The target is a HicB-like antitoxin of toxin-antitoxin system domain-containing protein.

Target sequence, possibly a single domain: MEDTKKFAITLEQDEDGFIVASVPALPGCHSQGRNEEEAIANIREAIRGYIASMLRHGEPIPSITEVREVEVAV

Starting antibody Fv, numbered sequentially along each chain: VH: QVQLVESGGGVVKPGGSLRVSCVVSGFDFSKYYMHWVRQAPGKGLEWVSSINTDGSKTNYAESVKGRFTISRDNAKNSLYLQMNSLRAEDTAVYYCARLYYDETTKSLSQPWGQGTLVTVSS VL: QAVVTQPPSVSGAPGQRVIISCTGSGSNSGGHRIFHWYQQLPGTAPKLLIYGNDERPSGVPDRFSGSKSGTSASLAITGLQAEDEADYYCQSREILKPSVFGGGTKLTVL

This is the structural model for those sequences.
């Protein structure tokens, strides 16, 4: 049985054109890359390291039930 | 042809204020972070400030925080730096620059203006 | 803010290899710090030489290379040529933090 977890990420451009990926469910978990593809690849590695640290310290891994988008008039 | 043209430099006394401007042409100004970088006579480069595409996010070097304000007007293709409480150590050539590398095109082009000189002197 | 330090000058003979260091402070966790390098020839605006630690933009000769180790970076120039005589600046970037330039290094070709 495969044991994979899903995490929502945010992507934003930094001032030099690098793409920053962040994981809201894992505070302080960030990565960056020259483009979206590289940033996503790097955030996977960052998440693995973050989770490994959480497990060493006996912390529960956050569960994400569902990600939704809502429209708001602005 | 890409152009960044700074203006507004001059001589001002310590404690004074000055506003420098940069007019941009030749690329879509609204799609890029823009930067001010300064170079004191005979010295190295010092990054001063940056502003994101719509002006909602700004950053400042600690040496100018609270005294300088970066802004932009995308309709006029213009970048601004309002400099208040000027000090002798603010004397420098001020460059407007797009410090951005397009990984897709791998272009060398990082346009910088030719700079405008600000002299703070009693 | 973070500070990066470069040697004020380096020198080398034509054909030799020189290395310009950019020494930073703090920790490098999760790839948070990246470096860019700029060349400034006399009387000209700086130009990008290395982007994202090690990428060379089109038109930059392959004898220029960049690398990163922890909180520090290096620019290597091999096959040194007279036209390489210039000032070289590193720029340190942390995720979503203000940019920092090093003080610059004057390269003299002997």
């Amino acid at each position: 049985m495969e044991d994979t977890k899903k995490f929502a990420i945010t992507l934003e451009q930094d001032e030099d054109g690098f793409i920053v990926a962040s994981v809201p469910a894992l505070p302080g978990c960030h990565s960056q890359g020259r483009n979206e593809e590289e940033a996503i690849a790097n955030i996977r590695e960052a998440i693995r390291g973050y989770i490994a640290s959480m497990l060493r310290h006996g912390e529960p891994i956050p569960s994400i039930t569902e990600v939704r988008e809502v429209e708001v008039a602005v | 042809q890409v152009q960044l043209v700074e203006s507004g430099g001059g001589v001002v006394k310590p404690g004074g204020s000055l506003r420098v401007s940069c007019v941009v042409s030749g690329f879509d100004f609204s799609k890029y972070y823009m930067h001010w970088v300064r170079q004191a006579p005979g010295k190295g480069l010092e990054w001063v400030s940056s502003i994101n595409t719509d002006g909602s996010k700004t950053n400042y070097a600690e040496s100018v925080k609270g005294r300088f304000t970066i802004s932009r007007d995308n309709a006029k293709n213009s970048l601004y730096l309002q400099m208040n409480s000027l000090r002798a150590e603010d004397t420098a050539v001020y460059y407007c620059a797009r410090l951005y590398y397009d990984e897709t095109t791998k272009s060398l082009s990082q346009p910088w203006g030719q700079g405008t000189l600000v002299t703070v002197s009693s | 803010q973070a500070v990066v330090t470069q040697p004020p000058s380096v020198s080398g003979a034509p054909g030799q290899r020189v290395i310009i260091s950019c020494t930073g402070s703090g920790s490098n966790s999760g790839g948070h710090r990246i470096f860019h390098w700029y060349q400034q020839l006399p009387g000209t605006a700086p130009k990008l030489l290395i982007y994202g630690n090690d990428e060379r933009p089109s038109g930059v000769p392959d004898r220029f290379s960049g690398s990163k180790s922890g909180t520090s970076a290096s620019l290597a120039i091999t096959g040194l040529q007279a036209e390489d005589e210039a000032d070289y600046y590193c720029q340190s970037r942390e995720i979503l933090k203000p940019s920092v330039f090093g003080g610059g290094t004057k390269l003299t070709v002997l």

Every structure and binding outcome here is computed rather than measured.

## Round 1

Before heavy tyrosine 33 to valine and light isoleucine 95 to threonine go on an order sheet, do they hurt binding? Yes, predicted binding suffers, and the starting design remains the reference, the best design so far.

Heavy Tyr33 in CDR-H1 hydrogen-bonds to the backbone of target Gln13 and rests against target Asp14 and Glu15. Light Ile95 in CDR-L3 covers target Val20, His30, Ser31 and Gln32. Smaller side chains probably cover these surfaces less well, though neither can be placed reliably.

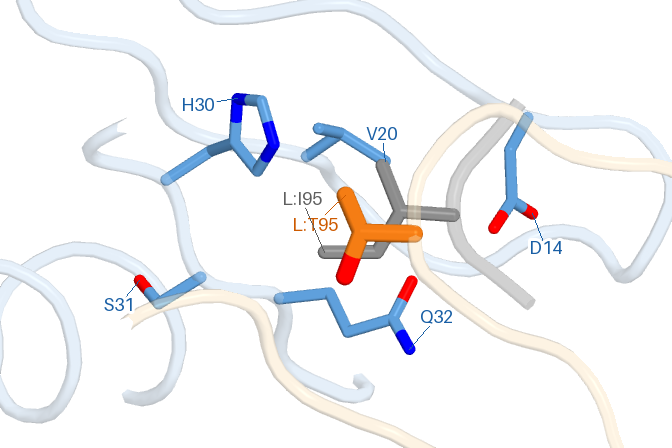
Light isoleucine 95 to threonine near target Val20, His30 and Gln32, with the old side chain gray, the new one orange and target residues blue. Throughout, dashed lines are the polar contacts of just the one model drawn; a bond that most other predictions lack is treated as absent in the text.

## Round 2

Does binding rise after light arginine 33 to serine and light tyrosine 51 to glutamate? No, it is predicted to fall, and the reference stays.

Light Arg33 only grazes target Gln32. Light Tyr51, a framework residue, lies against target Phe18 and hydrogen-bonds to the backbone of target Asp16. The new arrangement is uncertain, but a glutamate near that aspartate may be repelled.

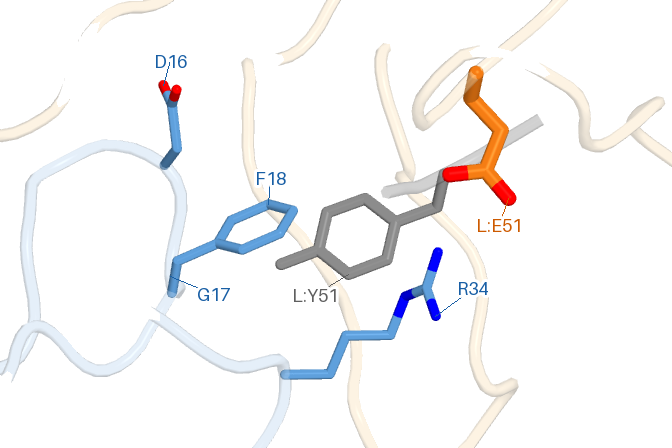
Light tyrosine 51 to glutamate, with target Asp16, Gly17, Phe18 and Arg34.

## Round 3

Consider heavy glutamate 103 to aspartate with light arginine 93 to lysine. Do they raise, lower or preserve binding? They roughly preserve predicted binding and are not carried forward.

Light Arg93 forms salt bridges with target Asp14 and Asp16; lysine keeps the first and still touches target Glu15 and Asp16. The shorter heavy Asp103 loses the hydrogen bond to target Asn35, and light Gly52 loses its backbone bond to target Arg34. Neither hydrogen bond appears essential.

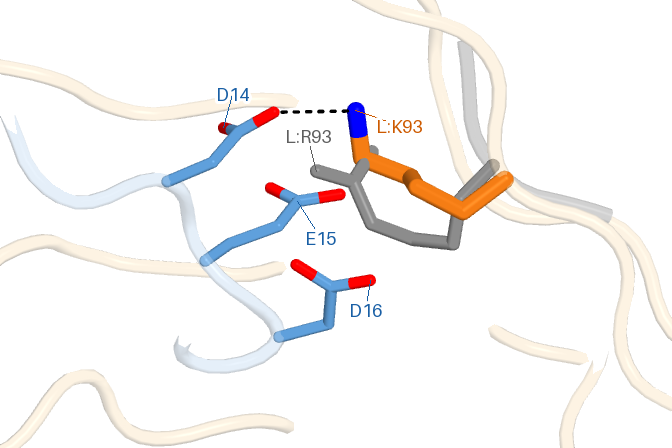
Light arginine 93 to lysine, with target Asp14, Glu15 and Asp16.

## Round 4

If heavy tyrosine 33 to tryptophan, heavy tyrosine 100 to isoleucine and light isoleucine 34 to arginine go in, is the complex more or less stable? More stable, by prediction, and this becomes the reference.

Light Ile34 in CDR-L1 simply leans on target Phe18 and Gln32. Arginine keeps the Phe18 contact, hydrogen-bonds to Gln32 and adds salt bridges to target Asp14 and Asp16. Heavy Trp33 and Ile100 lose the tyrosines' hydrogen bonds to target Gln13 but still line target residues 14 to 17.

Elsewhere, heavy Asn59 gains a hydrogen bond to target Glu15, while heavy Glu103, light His32 and light Arg93 each lose a polar contact. Matching the acidic patch with a positive charge plausibly drives the gain, but no substitution is isolated.

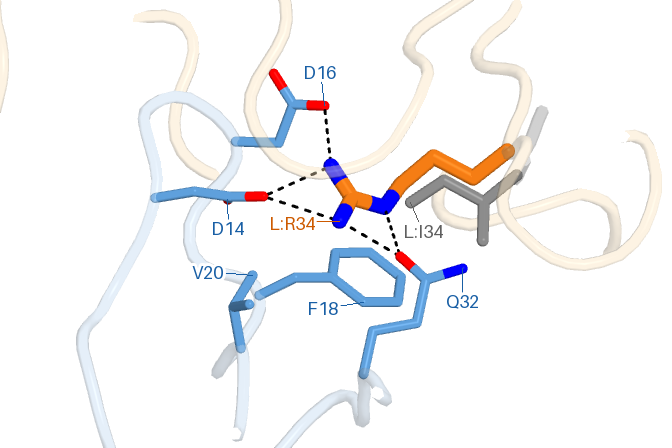
Light isoleucine 34 to arginine, with target Asp14, Asp16, Phe18 and Gln32.

## Round 5

Are light arginine 34 to isoleucine, light glutamate 55 to methionine and light isoleucine 95 to glutamine expected to increase affinity? No, a large decrease is expected, so the reference stands.

The new side chains cannot be located with confidence. Being uncharged, they cannot reproduce the salt bridges from light Arg34 to target Asp14 and Asp16, or from light Glu55 to target Arg34. Glutamine may also suit target Val20 less well than isoleucine does.

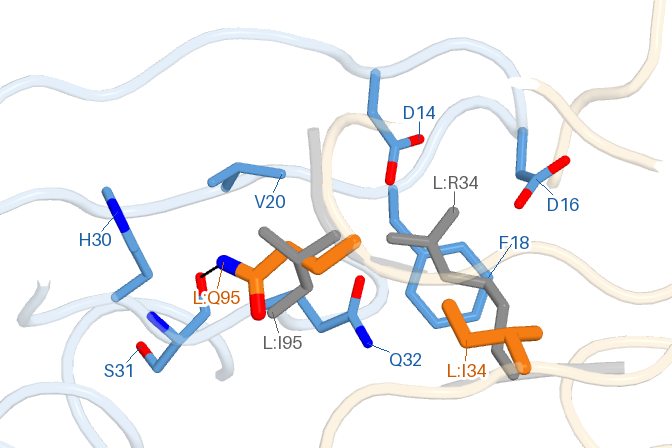
Light isoleucine 95 to glutamine and light arginine 34 to isoleucine, with target Asp14, Asp16, Val20 and Gln32.

## Round 6

Before anyone orders heavy asparagine 59 to leucine and light histidine 36 to arginine, do they hurt binding? Yes, modelled binding suffers greatly, and both are dropped.

Leucine's side chain cannot replace the hydrogen bond from heavy Asn59 to target Glu15. Light His36 touches and hydrogen-bonds to target Asp16, where arginine may be too long despite its attractive charge. No dependable structure shows which matters more.

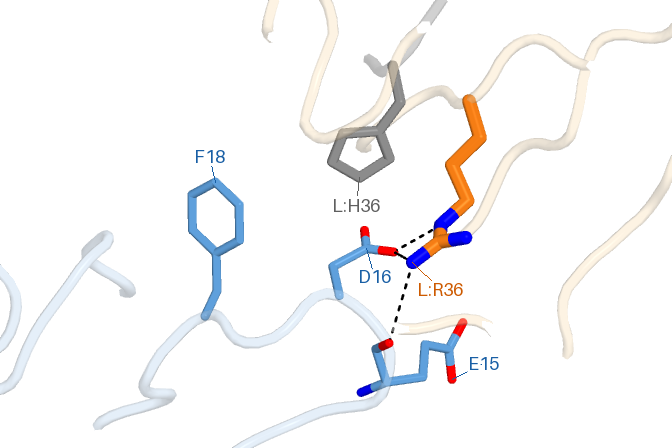
Light histidine 36 to arginine, with target Glu15, Asp16 and Phe18.

## Round 7

Does binding rise after light arginine 34 to glutamine and light aspartate 54 to tyrosine? No, computed binding falls, leaving the reference unchanged.

Light Arg34 pairs with target Asp14 and Asp16, and light Asp54 in CDR-L2 pairs with target Arg34. The new geometry is unresolved, but both replacements are neutral, so lost charge pairing is a reasonable explanation.

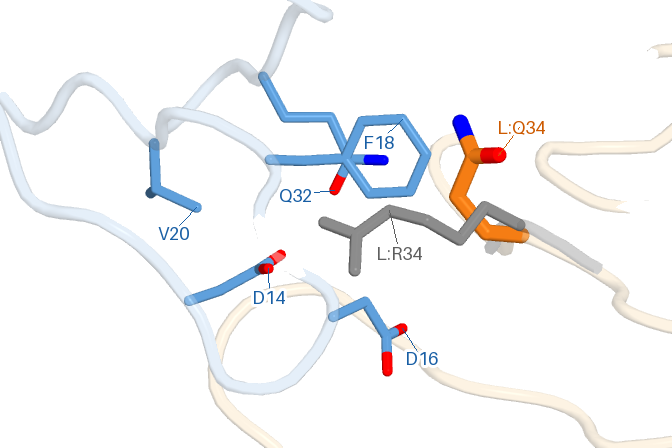
Light arginine 34 to glutamine, with target Asp14, Asp16, Phe18 and Gln32.

## Round 8

Consider light aspartate 54 to histidine with light isoleucine 95 to leucine. Is binding raised, lowered or preserved? It is about preserved in the prediction, and the reference is kept.

Light His54 makes no lasting contact, so the salt bridge from this position to target Arg34 looks dispensable. Light Leu95 stays on target Val20 and His30 but leaves Ser31 and Gln32. Light Tyr51 loses its bond to target Asp16. New contacts may compensate: heavy Tyr101 reaches target Asp16 and Arg34, and heavy Glu103 regains target Asn35.

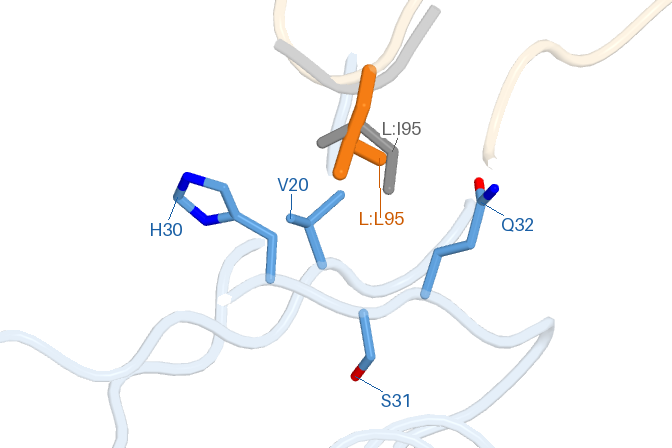
Light isoleucine 95 to leucine, with target Val20, His30, Ser31 and Gln32.

## Round 9

With heavy serine 50 to arginine and heavy isoleucine 100 to valine, is the complex more or less stable? Less stable, as modelled, and neither is kept.

Heavy Ser50 in CDR-H2 just brushes target Glu15, while heavy Ile100 in CDR-H3 sits against target Asp16 and Gly17. Arginine may crowd the first site and valine underfill the second, though their placement is uncertain.

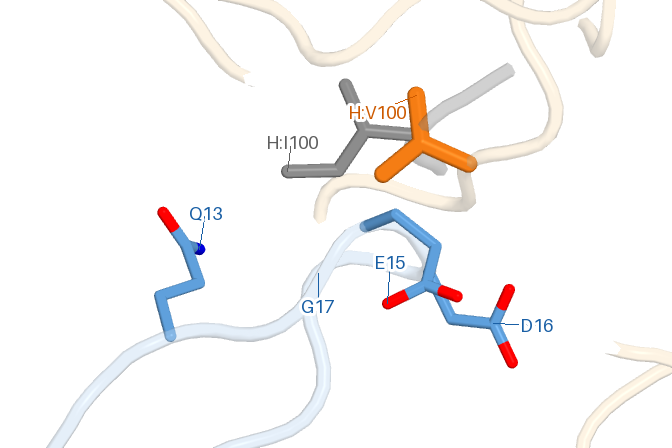
Heavy isoleucine 100 to valine, with target Gln13, Glu15, Asp16 and Gly17.

## Round 10

Are light arginine 34 to tyrosine and light histidine 36 to methionine expected to increase affinity? No, a decrease is expected, and the reference holds.

Both original residues grip target Asp16, arginine by a salt bridge and histidine by a hydrogen bond. The variant yields no trustworthy geometry, but tyrosine and methionine are probably poorer partners for that carboxylate.

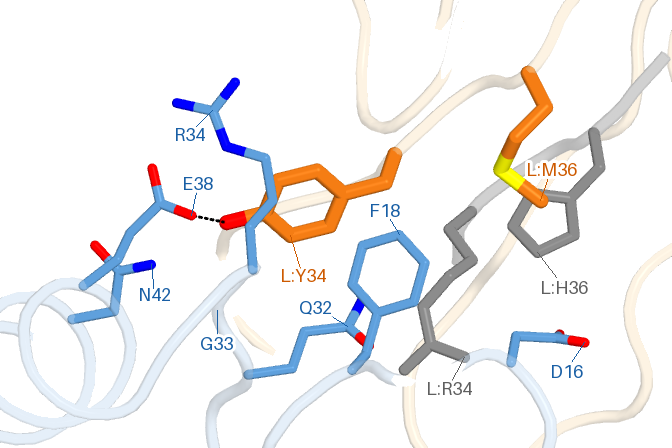
Light arginine 34 to tyrosine and light histidine 36 to methionine, with target Asp16, Phe18, Gln32 and Arg34.

## Round 11

Before heavy isoleucine 100 to leucine and light isoleucine 95 to threonine are ordered, do they hurt binding? Yes, predicted binding suffers, so both are set aside.

Heavy Leu100 keeps the contacts with target Asp16 and Gly17. Light Thr95 retains target Val20 and hydrogen-bonds to Gln32, but leaves His30 and Ser31. Heavy His35 also loses its hydrogen bond to the backbone of target Glu15. The added bond apparently does not repay these losses.

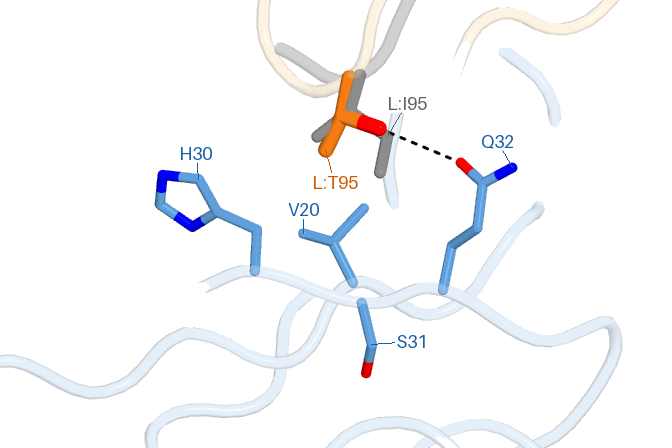
Light isoleucine 95 to threonine, with target Val20, His30, Ser31 and Gln32.

## Round 12

Does binding rise after heavy leucine 99 to lysine and light arginine 33 to tyrosine? Yes, it is predicted to rise, giving a new reference.

Heavy Leu99 has no consistent contact, whereas lysine stretches along target Glu15, Asp16 and Gly17 and hydrogen-bonds to Gln13. Heavy Ile100 gives up its packing there. Light Tyr33 bonds through its backbone to target Gln32, which the arginine only skims. A long, positive side chain should suit the acidic loop, though either substitution could contribute.

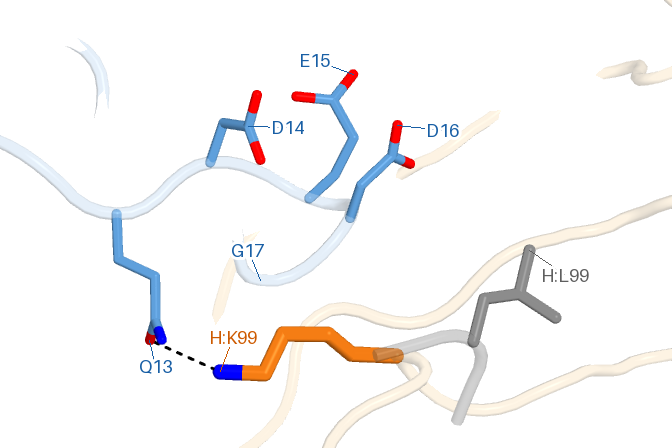
Heavy leucine 99 to lysine, with target Gln13 through Gly17.

## Round 13

Consider heavy serine 50 to isoleucine with light glycine 31 to alanine. Do they raise, lower or preserve binding? They lower computed binding and are discarded.

Light Ala31 keeps glycine's backbone bond to target Gln32. Heavy Ile50 presses more fully on target Glu15 than serine does, but heavy His35 and Asn59 lose their hydrogen bonds to it, and heavy Trp33 leaves target Asp14. Bulk at heavy 50 seems to disturb its neighbours.

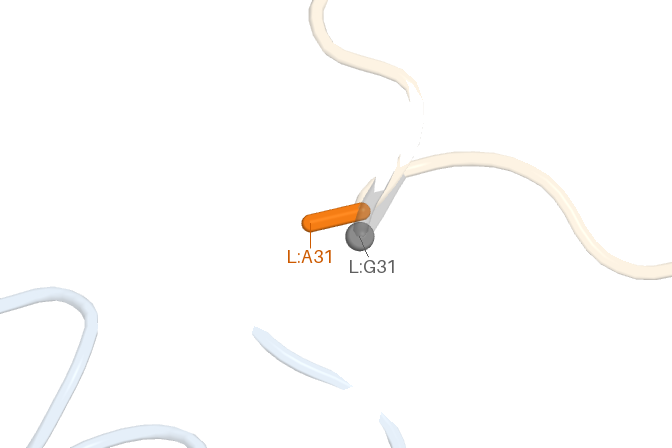
Light glycine 31 to alanine, with no target residue close enough to draw.

## Round 14

If heavy aspartate 28 to threonine and heavy leucine 108 to glycine go in, is the complex more or less stable? More stable in the model, and this becomes the reference.

Neither position holds a steady target contact before or after, so direct contacts do not explain the gain. Elsewhere, heavy Ile100 gains a backbone-to-backbone bond with target Asp16, and heavy Tyr101 settles against target Gly17 and Phe18. Light Tyr51 releases target Asp16 and Phe18, and light Asp54 loses its salt bridge. Glycine may let CDR-H3 reseat, although the CDR-H1 substitution could also matter.

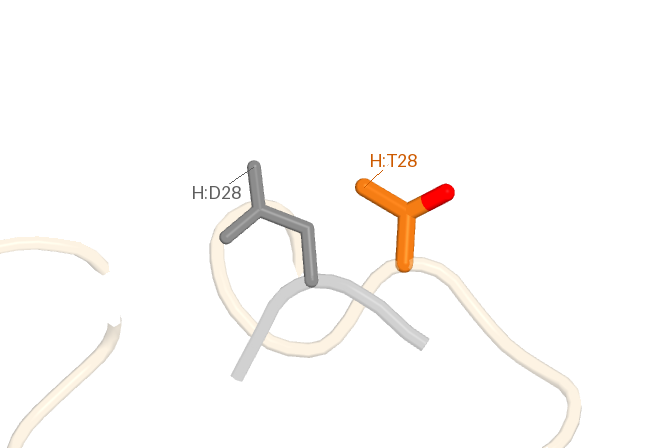
Heavy aspartate 28 to threonine, with no target residue near enough to show.

## Round 15

Are heavy lysine 99 to arginine, heavy isoleucine 100 to lysine and light arginine 34 to isoleucine expected to increase affinity? No, a large decrease is expected, and the reference stays.

Heavy Lys99 bonds to target Gln13, heavy Ile100 to the backbone of target Asp16, and light Arg34 bridges target Asp14 and Asp16. The replacements have no well-defined placement, but extra positive charge in CDR-H3 apparently cannot stand in for the light-chain arginine.

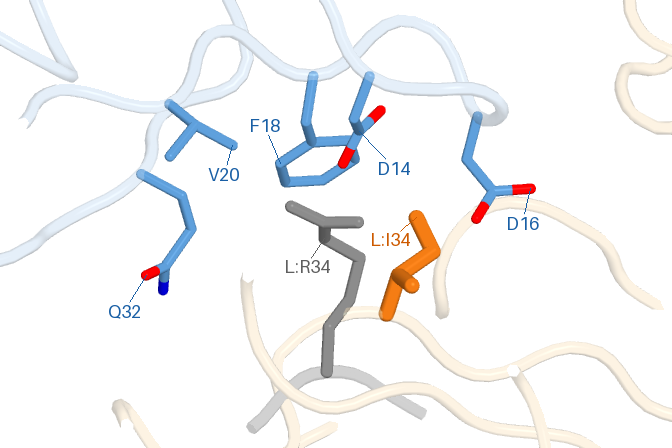
Light arginine 34 to isoleucine, with target Asp14, Asp16, Phe18 and Gln32.

## Round 16

Before light histidine 36 to arginine and light glutamate 55 to threonine join an order, do they hurt binding? Yes, modelled binding suffers, and neither is retained.

Light His36 bonds to target Asp16 and touches Phe18, whereas arginine scarcely meets Asp16. Light Thr55 reduces the salt bridge with target Arg34 to a hydrogen bond. Heavy Lys99 gains a salt bridge to target Asp16 and heavy Ile100 regains its packing, but hydrogen bonds from heavy Lys99 to target Gln13 and heavy His35 to target Glu15 vanish. The target loop may sit less well.

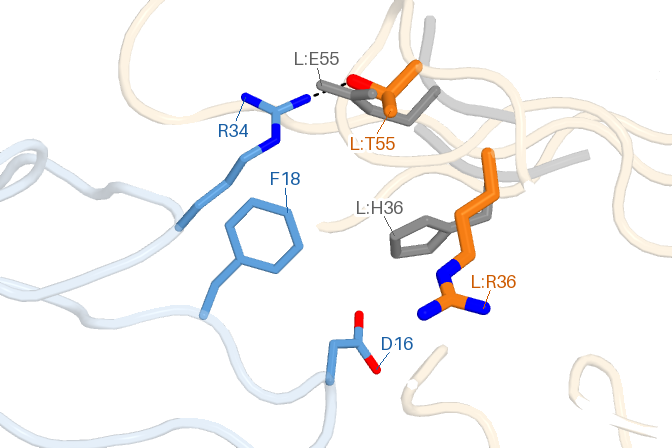
Light histidine 36 to arginine and light glutamate 55 to threonine, with target Asp16, Phe18 and Arg34.

## Round 17

Does binding rise after heavy serine 50 to glutamine and light arginine 93 to tyrosine? No, predicted binding falls sharply, and the reference stands.

In the reference, heavy Ser50 hydrogen-bonds to target Glu15, and light Arg93 forms salt bridges with target Glu15 and Asp16. Tyrosine removes that charge and glutamine may crowd the site, though the resulting structure is too uncertain to confirm it.

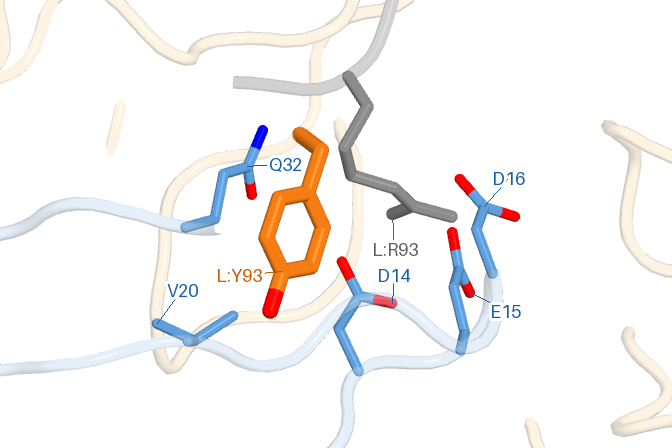
Light arginine 93 to tyrosine, with target Asp14, Glu15 and Asp16.

## What the predictions favor

The best design comes from round 14: VH: QVQLVESGGGVVKPGGSLRVSCVVSGFTFSKYWMHWVRQAPGKGLEWVSSINTDGSKTNYAESVKGRFTISRDNAKNSLYLQMNSLRAEDTAVYYCARKIYDETTKSGSQPWGQGTLVTVSS VL: QAVVTQPPSVSGAPGQRVIISCTGSGSNSGGHYRFHWYQQLPGTAPKLLIYGNDERPSGVPDRFSGSKSGTSASLAITGLQAEDEADYYCQSREILKPSVFGGGTKLTVL

It carries heavy Thr28, Trp33, Lys99, Ile100 and Gly108, with light Tyr33 and Arg34. Its predicted binding is far better than the starting design's, and its interface is modelled with moderate confidence.

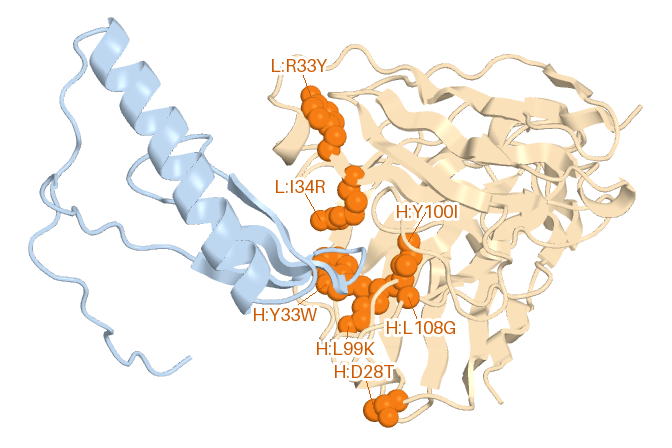
The final complex, with the target pale blue, the binder pale orange and side chains that differ from the start as orange spheres.

Because substitutions always come in groups, preferences at single positions are inferences. The predictions chiefly favor well-placed positive side chains around target Asp14, Glu15 and Asp16: arginine at light 34 and lysine at heavy 99, with arginine or possibly lysine at light 93. Heavy His35, Ser50 and Asn59 and light His36 supply hydrogen bonds, while aromatic heavy Trp33 and Tyr101 flank the loop, perhaps helped by a flexible heavy Gly108.

Beside that loop, they favor isoleucine or leucine at light 95 against the target strands around His30, light-chain backbone bonds to target Gln32, and glutamate at light 55 facing target Arg34.

They disfavor neutral replacements at light 34, 55 or 93, polar residues at light 95, an acid at light 51 and larger side chains at heavy 50. Positive charge also has to fit: designs with arginine at light 36 or heavy 50 fare worse despite the nearby target acids.